The target is a RusA family crossover junction endodeoxyribonuclease from Pricia antarctica.

Target sequence: MKLTLPLPPSDNERLIVAWRQRRMILSKKYRDYKTTATSIILEQNPALFTQPLFAPTFENQLPIYIIFYLKDKRRDASDMLKCLLDVMKTLIYTDDKWVVPIFVAPYRIDKENPRVEVEISGGKDYI

Starting nanobody sequence: EVQLVESGGGLVQAGGSLRLSCVASGINFDLDFIAWYRQPPGNERDWVATIALGSTKYADSVKGRFTVSRDNAKNTLYLQMNSLEPEDTATYYCWDRDRRIWGQGTLVTVSS

All structures and outcomes described here come from computer predictions of the binding interface, and none was measured.

## Step 1: R97K

The first replacement, R97K, was in the binder's CDR3. The arginine had hydrogen bonded to the backbone of target L48, Q51, T90 and L91 while resting against Q51 and P52.

Computed binding fell sharply, and the starting design remained the baseline. The model could no longer place the nanobody reliably. Lysine keeps the positive charge, so the missing ingredient was probably arginine's flat guanidinium group, which can donate hydrogen bonds in several directions at once.

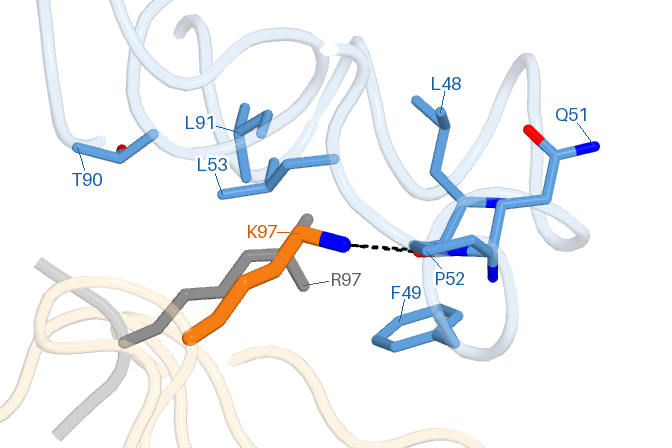
R97K beside target L48, Q51, P52, T90 and L91, with the old side chain in gray, the new one in orange and target residues in blue. Each close-up shows one of several predicted models, with close polar atoms joined by dashes; some don't hold up in repeat predictions, and the text doesn't count them.

## Step 2: F33Y+L53K

F33Y added a hydroxyl to a CDR1 ring that lay against target L91. L53K put a charge in CDR2, where leucine had met the target's helical K34, T35 and T38.

By the model, this variant was far less likely to bind, and no dependable pose emerged. Burying a polar group at either site may have been costly, though the pair could not show which mattered.

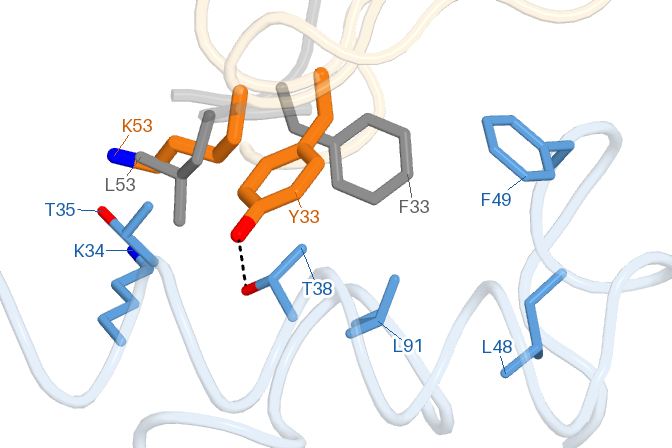
F33Y+L53K with target K34, T35, T38 and L91.

## Step 3: L53V

L53V alone shortened the CDR2 side chain that spanned target K34, T35 and T38.

Computed binding went down. Valine reached only T35, and the salt bridge from binder D32 to target K34 disappeared. New contacts from binder L31 to target R31, and from binder F33 to target L42 and F49, did not compensate. In this setting, leucine's extra reach seemed to help seat the loop on the helix.

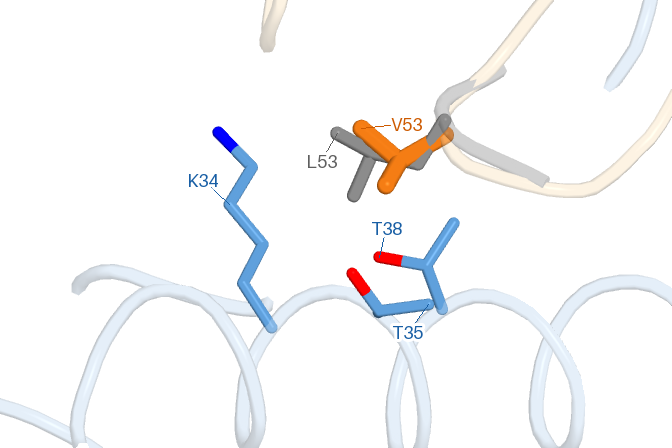
L53V facing target K34, T35 and T38.

## Step 4: A52V+S55Y

A52V+S55Y enlarged two small CDR2 residues. The alanine had only grazed target T38 and L42, while the serine sat against target F49.

The pair left the nanobody much less likely to bind in the model's view, with no convincing placement on the target. Crowding was a plausible cause, from either side chain or both.

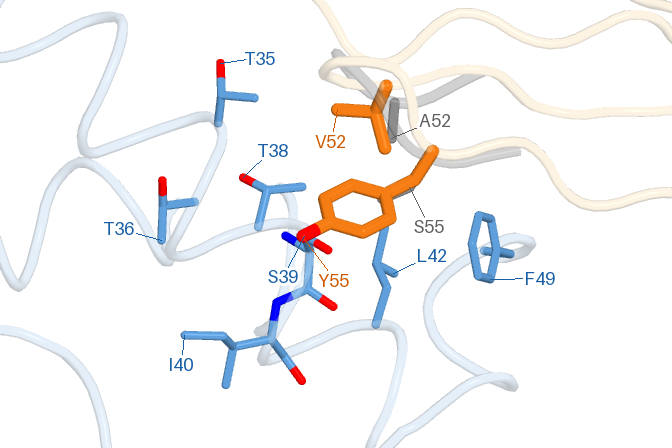
A52V+S55Y overlaid on the baseline pose, near target T38, L42 and F49.

## Step 5: T50Y+R97V

Binder T50, in CDR2, had touched target F49 and hydrogen bonded to its backbone. T50Y put a large ring there, while R97V removed the CDR3 arginine that bonded to the backbone around target Q51 and T90.

The result was a steep drop in computed binding and no reliable complex. Valine's side chain cannot hydrogen bond, so given step 1, losing arginine may have been enough. The tyrosine's own effect remained unknown.

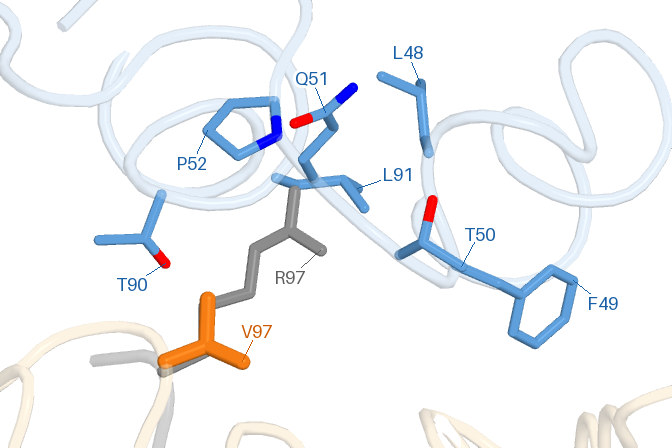
R97V overlaid on the baseline pose, among target L48, Q51, P52, T90 and L91.

## Step 6: A52T+D98N

A52T enlarged the CDR2 alanine that brushed target T38 and L42. D98N neutralized the CDR3 aspartate that hydrogen bonded to target T90.

The model rated the variant far less likely to bind and could not settle on a pose. Asparagine may have been a weaker hydrogen bond acceptor, or threonine too bulky for its place.

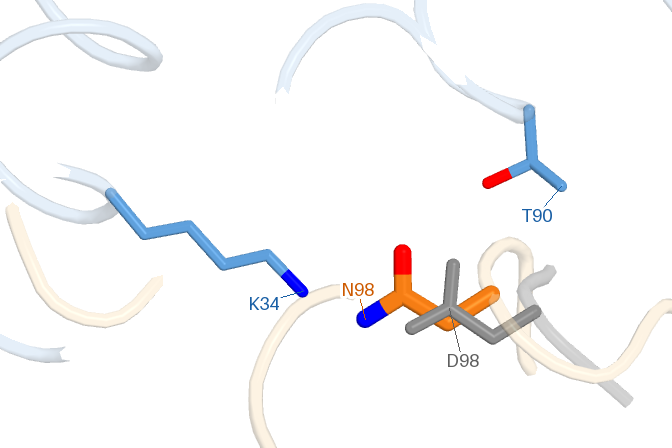
D98N with target K34 and T90.

## Step 7: K57V

K57V exchanged a flexible CDR2 lysine, which lay against target F49, for a short, branched residue.

Computed binding went down a long way, leaving no trustworthy contacts to inspect. One possibility is that valine, which branches right beside the backbone, did not suit the local shape of CDR2.

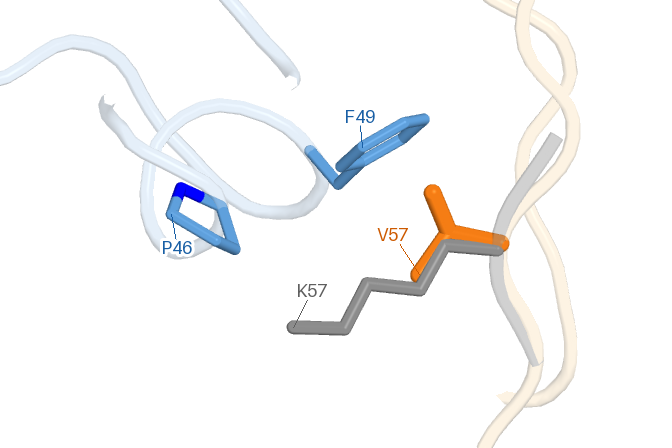
K57V overlaid on the baseline pose, beside target P46 and F49.

## Step 8: S55H+R97I

S55H placed a ring where the CDR2 serine had met target F49. R97I replaced the CDR3 arginine that linked to the backbone of target L48, Q51, T90 and L91.

Binding became much less likely, by the model, and the pose was uncertain. Isoleucine could not supply arginine's side-chain hydrogen bonds, a likely explanation that left histidine's role unresolved.

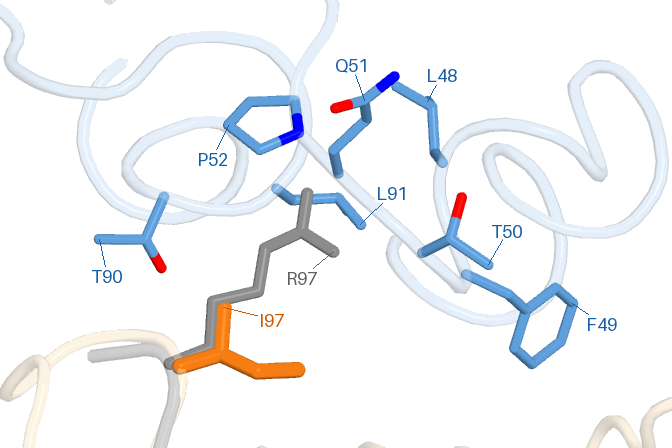
R97I overlaid on the baseline pose, with target L48, Q51, P52, T90 and L91.

## Step 9: D30E+S55A

D30E lengthened an acidic CDR1 residue that had no consistent target contact. S55A removed the hydroxyl from the CDR2 serine next to target F49.

Computed binding dropped heavily, and the model found no clear docking arrangement. The earlier contacts did not explain so large an effect, although the hydroxyl may have helped shape CDR2.

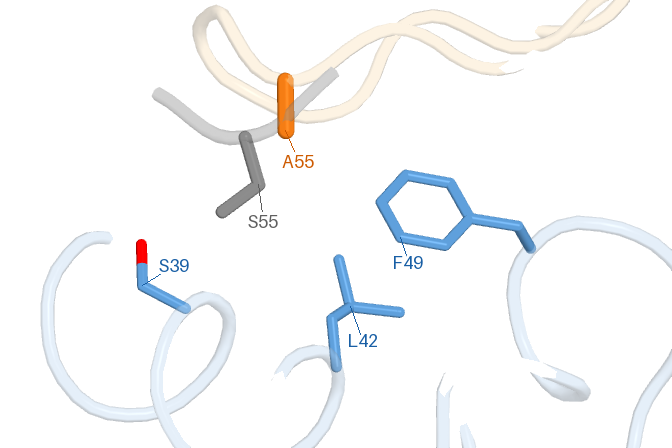
S55A near target S39, L42 and F49.

## Step 10: G54T+R100K

G54T+R100K changed two peripheral residues. The CDR2 glycine had skimmed target T35, and the CDR3 arginine had only just reached target T94.

Computed binding went up, and this variant replaced the starting design as the baseline. Binder T54 now rested on target T35, while K100 stayed marginal. Binder F33 gained contact with target K34 and T90, and binder D98 also settled against T90. Threonine may have filled space beside the helix, but its contribution could not be separated from the lysine's.

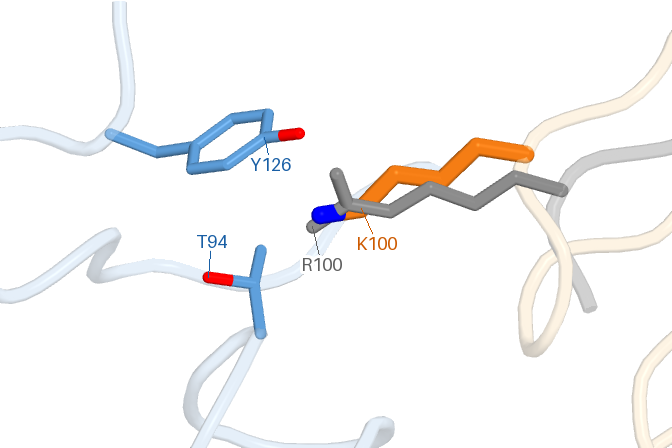
R100K with target T94 and Y126.

## Step 11: F33D+L53V

In the new baseline, binder F33 touched target K34 and T90, and binder L53 touched target K34 and T38. F33D+L53V made the CDR1 residue acidic and the CDR2 residue shorter.

This design was far less likely to bind, according to the model, and lacked a credible pose. The fall exceeded that for L53V alone on the earlier baseline, suggesting that a charge was poorly suited to position 33.

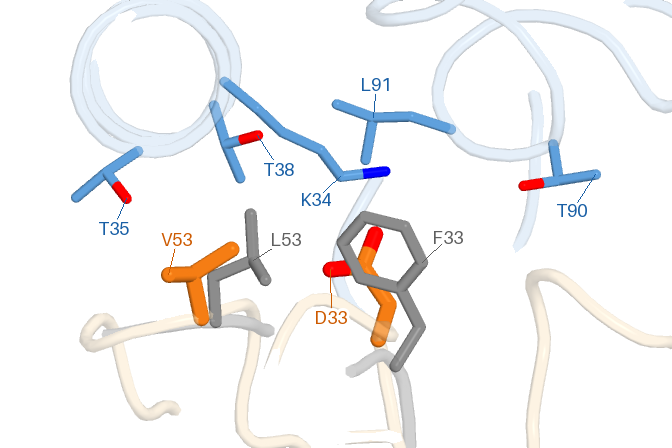
F33D+L53V among target K34, T35, T38, T90 and L91.

## Step 12: F33I

F33I replaced the same CDR1 ring, lying against target K34 and T90, with a smaller hydrophobic side chain.

The model judged the nanobody more likely to bind, and F33I joined the baseline. Isoleucine nestled against target L91. Target R31 gained a salt bridge with binder D30 and a contact with binder L31, while binder R97 added a hydrogen bond to the backbone of target F49. A more compact nonpolar residue probably let CDR1 sit closer to the helix.

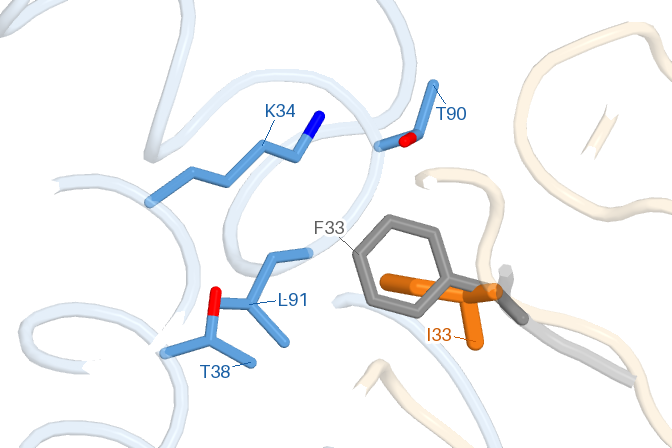
F33I with target K34, T38, T90 and L91.

## Step 13: F29I+K57G

F29I altered a CDR1 residue with no lasting target contact. K57G removed the CDR2 side chain that leaned on target F49.

Computed binding rose, so both replacements were carried forward. Glycine hardly reached F49, but the binder's framework W47 now pressed against that residue and hydrogen bonded to its backbone. Binder L31 also reached target L26. Glycine may have offered room or backbone freedom that valine had not in step 7, though F29I could also have contributed.

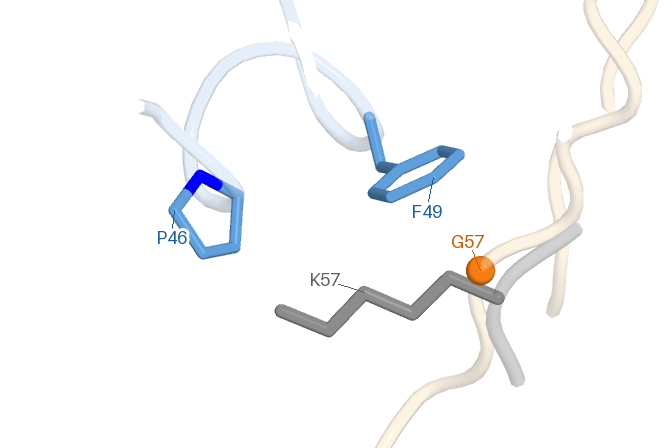
K57G beside target P46 and F49.

## Step 14: L31Y+I33L

Both replacements were in CDR1. L31Y put a ring where leucine had touched target L26 and R31, and I33L shifted the branch point of the side chain against target L91.

Together they made binding less likely by the model, and the baseline stood. Binder Y31 touched and hydrogen bonded to target R31, while binder L33 met target T90 and L91. However, the L26 contact was gone, as were binder D30's salt bridge to R31 and binder R97's packing against T90. The new contacts may have displaced more useful ones.

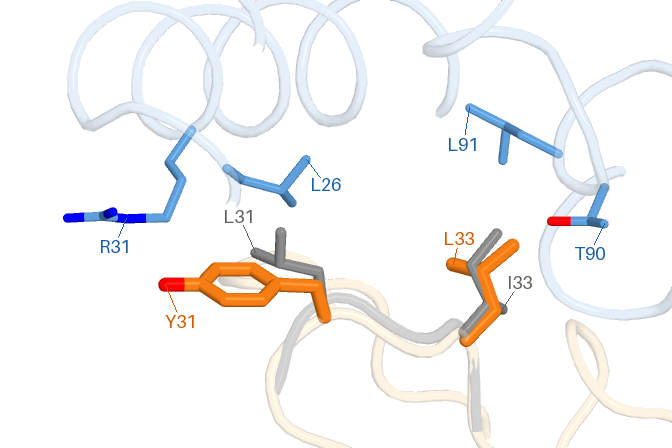
L31Y+I33L with target L26, R31, T90 and L91.

## Step 15: T54R

T54R introduced a long, charged side chain where the CDR2 threonine rested on target T35.

Computed binding stayed about level, and threonine was retained. Arginine still contacted T35, while binder L31 lost touch with target L26. Position 54 seemed open enough to accommodate quite different side chains.

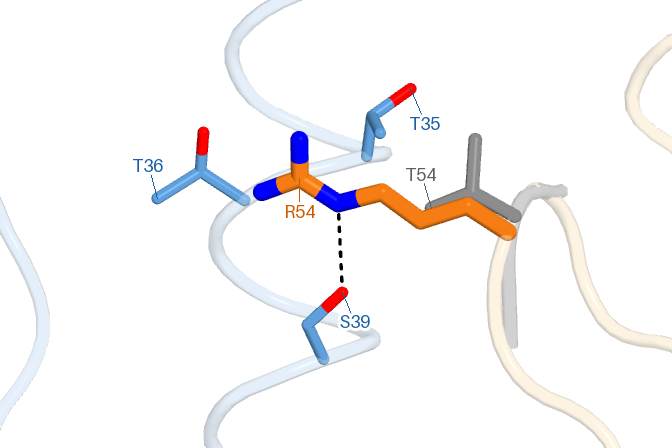
T54R near target T35, T36 and S39.

## Step 16: L53V+T56L

Within CDR2, L53V shortened the leucine on target K34, T35 and T38, and T56L changed a residue that only brushed target F49.

The variant was about as likely to bind as the baseline, by the model, and was not adopted. Binder L56 remained peripheral, and unlike in step 3, valine kept leucine's contacts along the helix. The intervening replacements, or T56L itself, may have made the shorter reach sufficient.

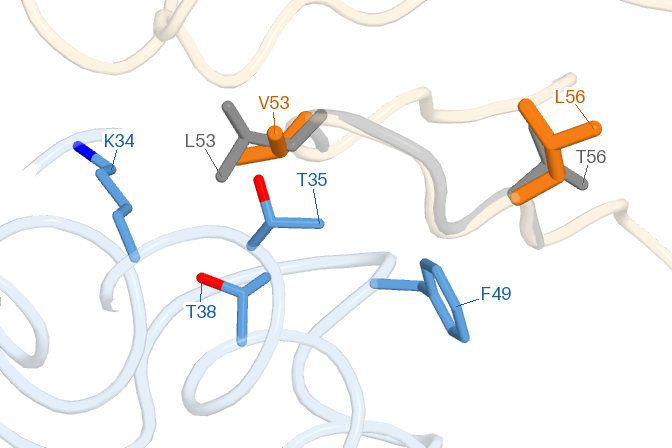
L53V+T56L with target K34, T35, T38 and F49.

## The final design

The best design was the baseline from step 13, carrying F29I+F33I+G54T+K57G+R100K. By the model, it was far more likely to bind than the starting nanobody, and its interface was predicted with confidence.

Final sequence: EVQLVESGGGLVQAGGSLRLSCVASGINIDLDIIAWYRQPPGNERDWVATIALTSTGYADSVKGRFTVSRDNAKNTLYLQMNSLEPEDTATYYCWDRDRKIWGQGTLVTVSS

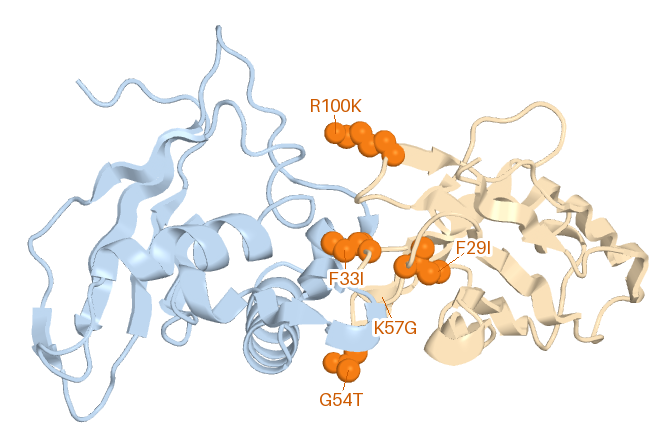
The whole final complex, with the target in pale blue, the binder in pale orange and side chains that differ from the start as orange spheres.

## What this target wants

The predictions favored arginine at binder position 97, hydrogen bonding to the backbone of target L48, F49 and T90, with binder D98 also engaging T90. Every variant lacking that arginine lost much of its computed binding, even with lysine as the only change.

Around target F49, the preferred arrangement combined the binder's aromatic W47 with its small, polar T50 and S55, while framework Y37 bonded to the backbone of target T50. At binder position 57, glycine was part of an improved design, whereas valine was strongly disfavored. Variants that enlarged binder positions 50 or 52, or changed S55 or D98, all fared poorly, though each carried a second replacement.

Elsewhere, the model favored compact, hydrophobic isoleucine at binder position 33 against target L91, and disfavored the pairs that put tyrosine, aspartate or leucine there. Along the target helix, acidic binder D30 and nonpolar L31 engaged target R31, while binder L53 and T54 together covered target K34, T35 and T38. Position 54 also accepted arginine, but leucine was the safer predicted choice at 53, where tolerance for valine depended on the surrounding sequence.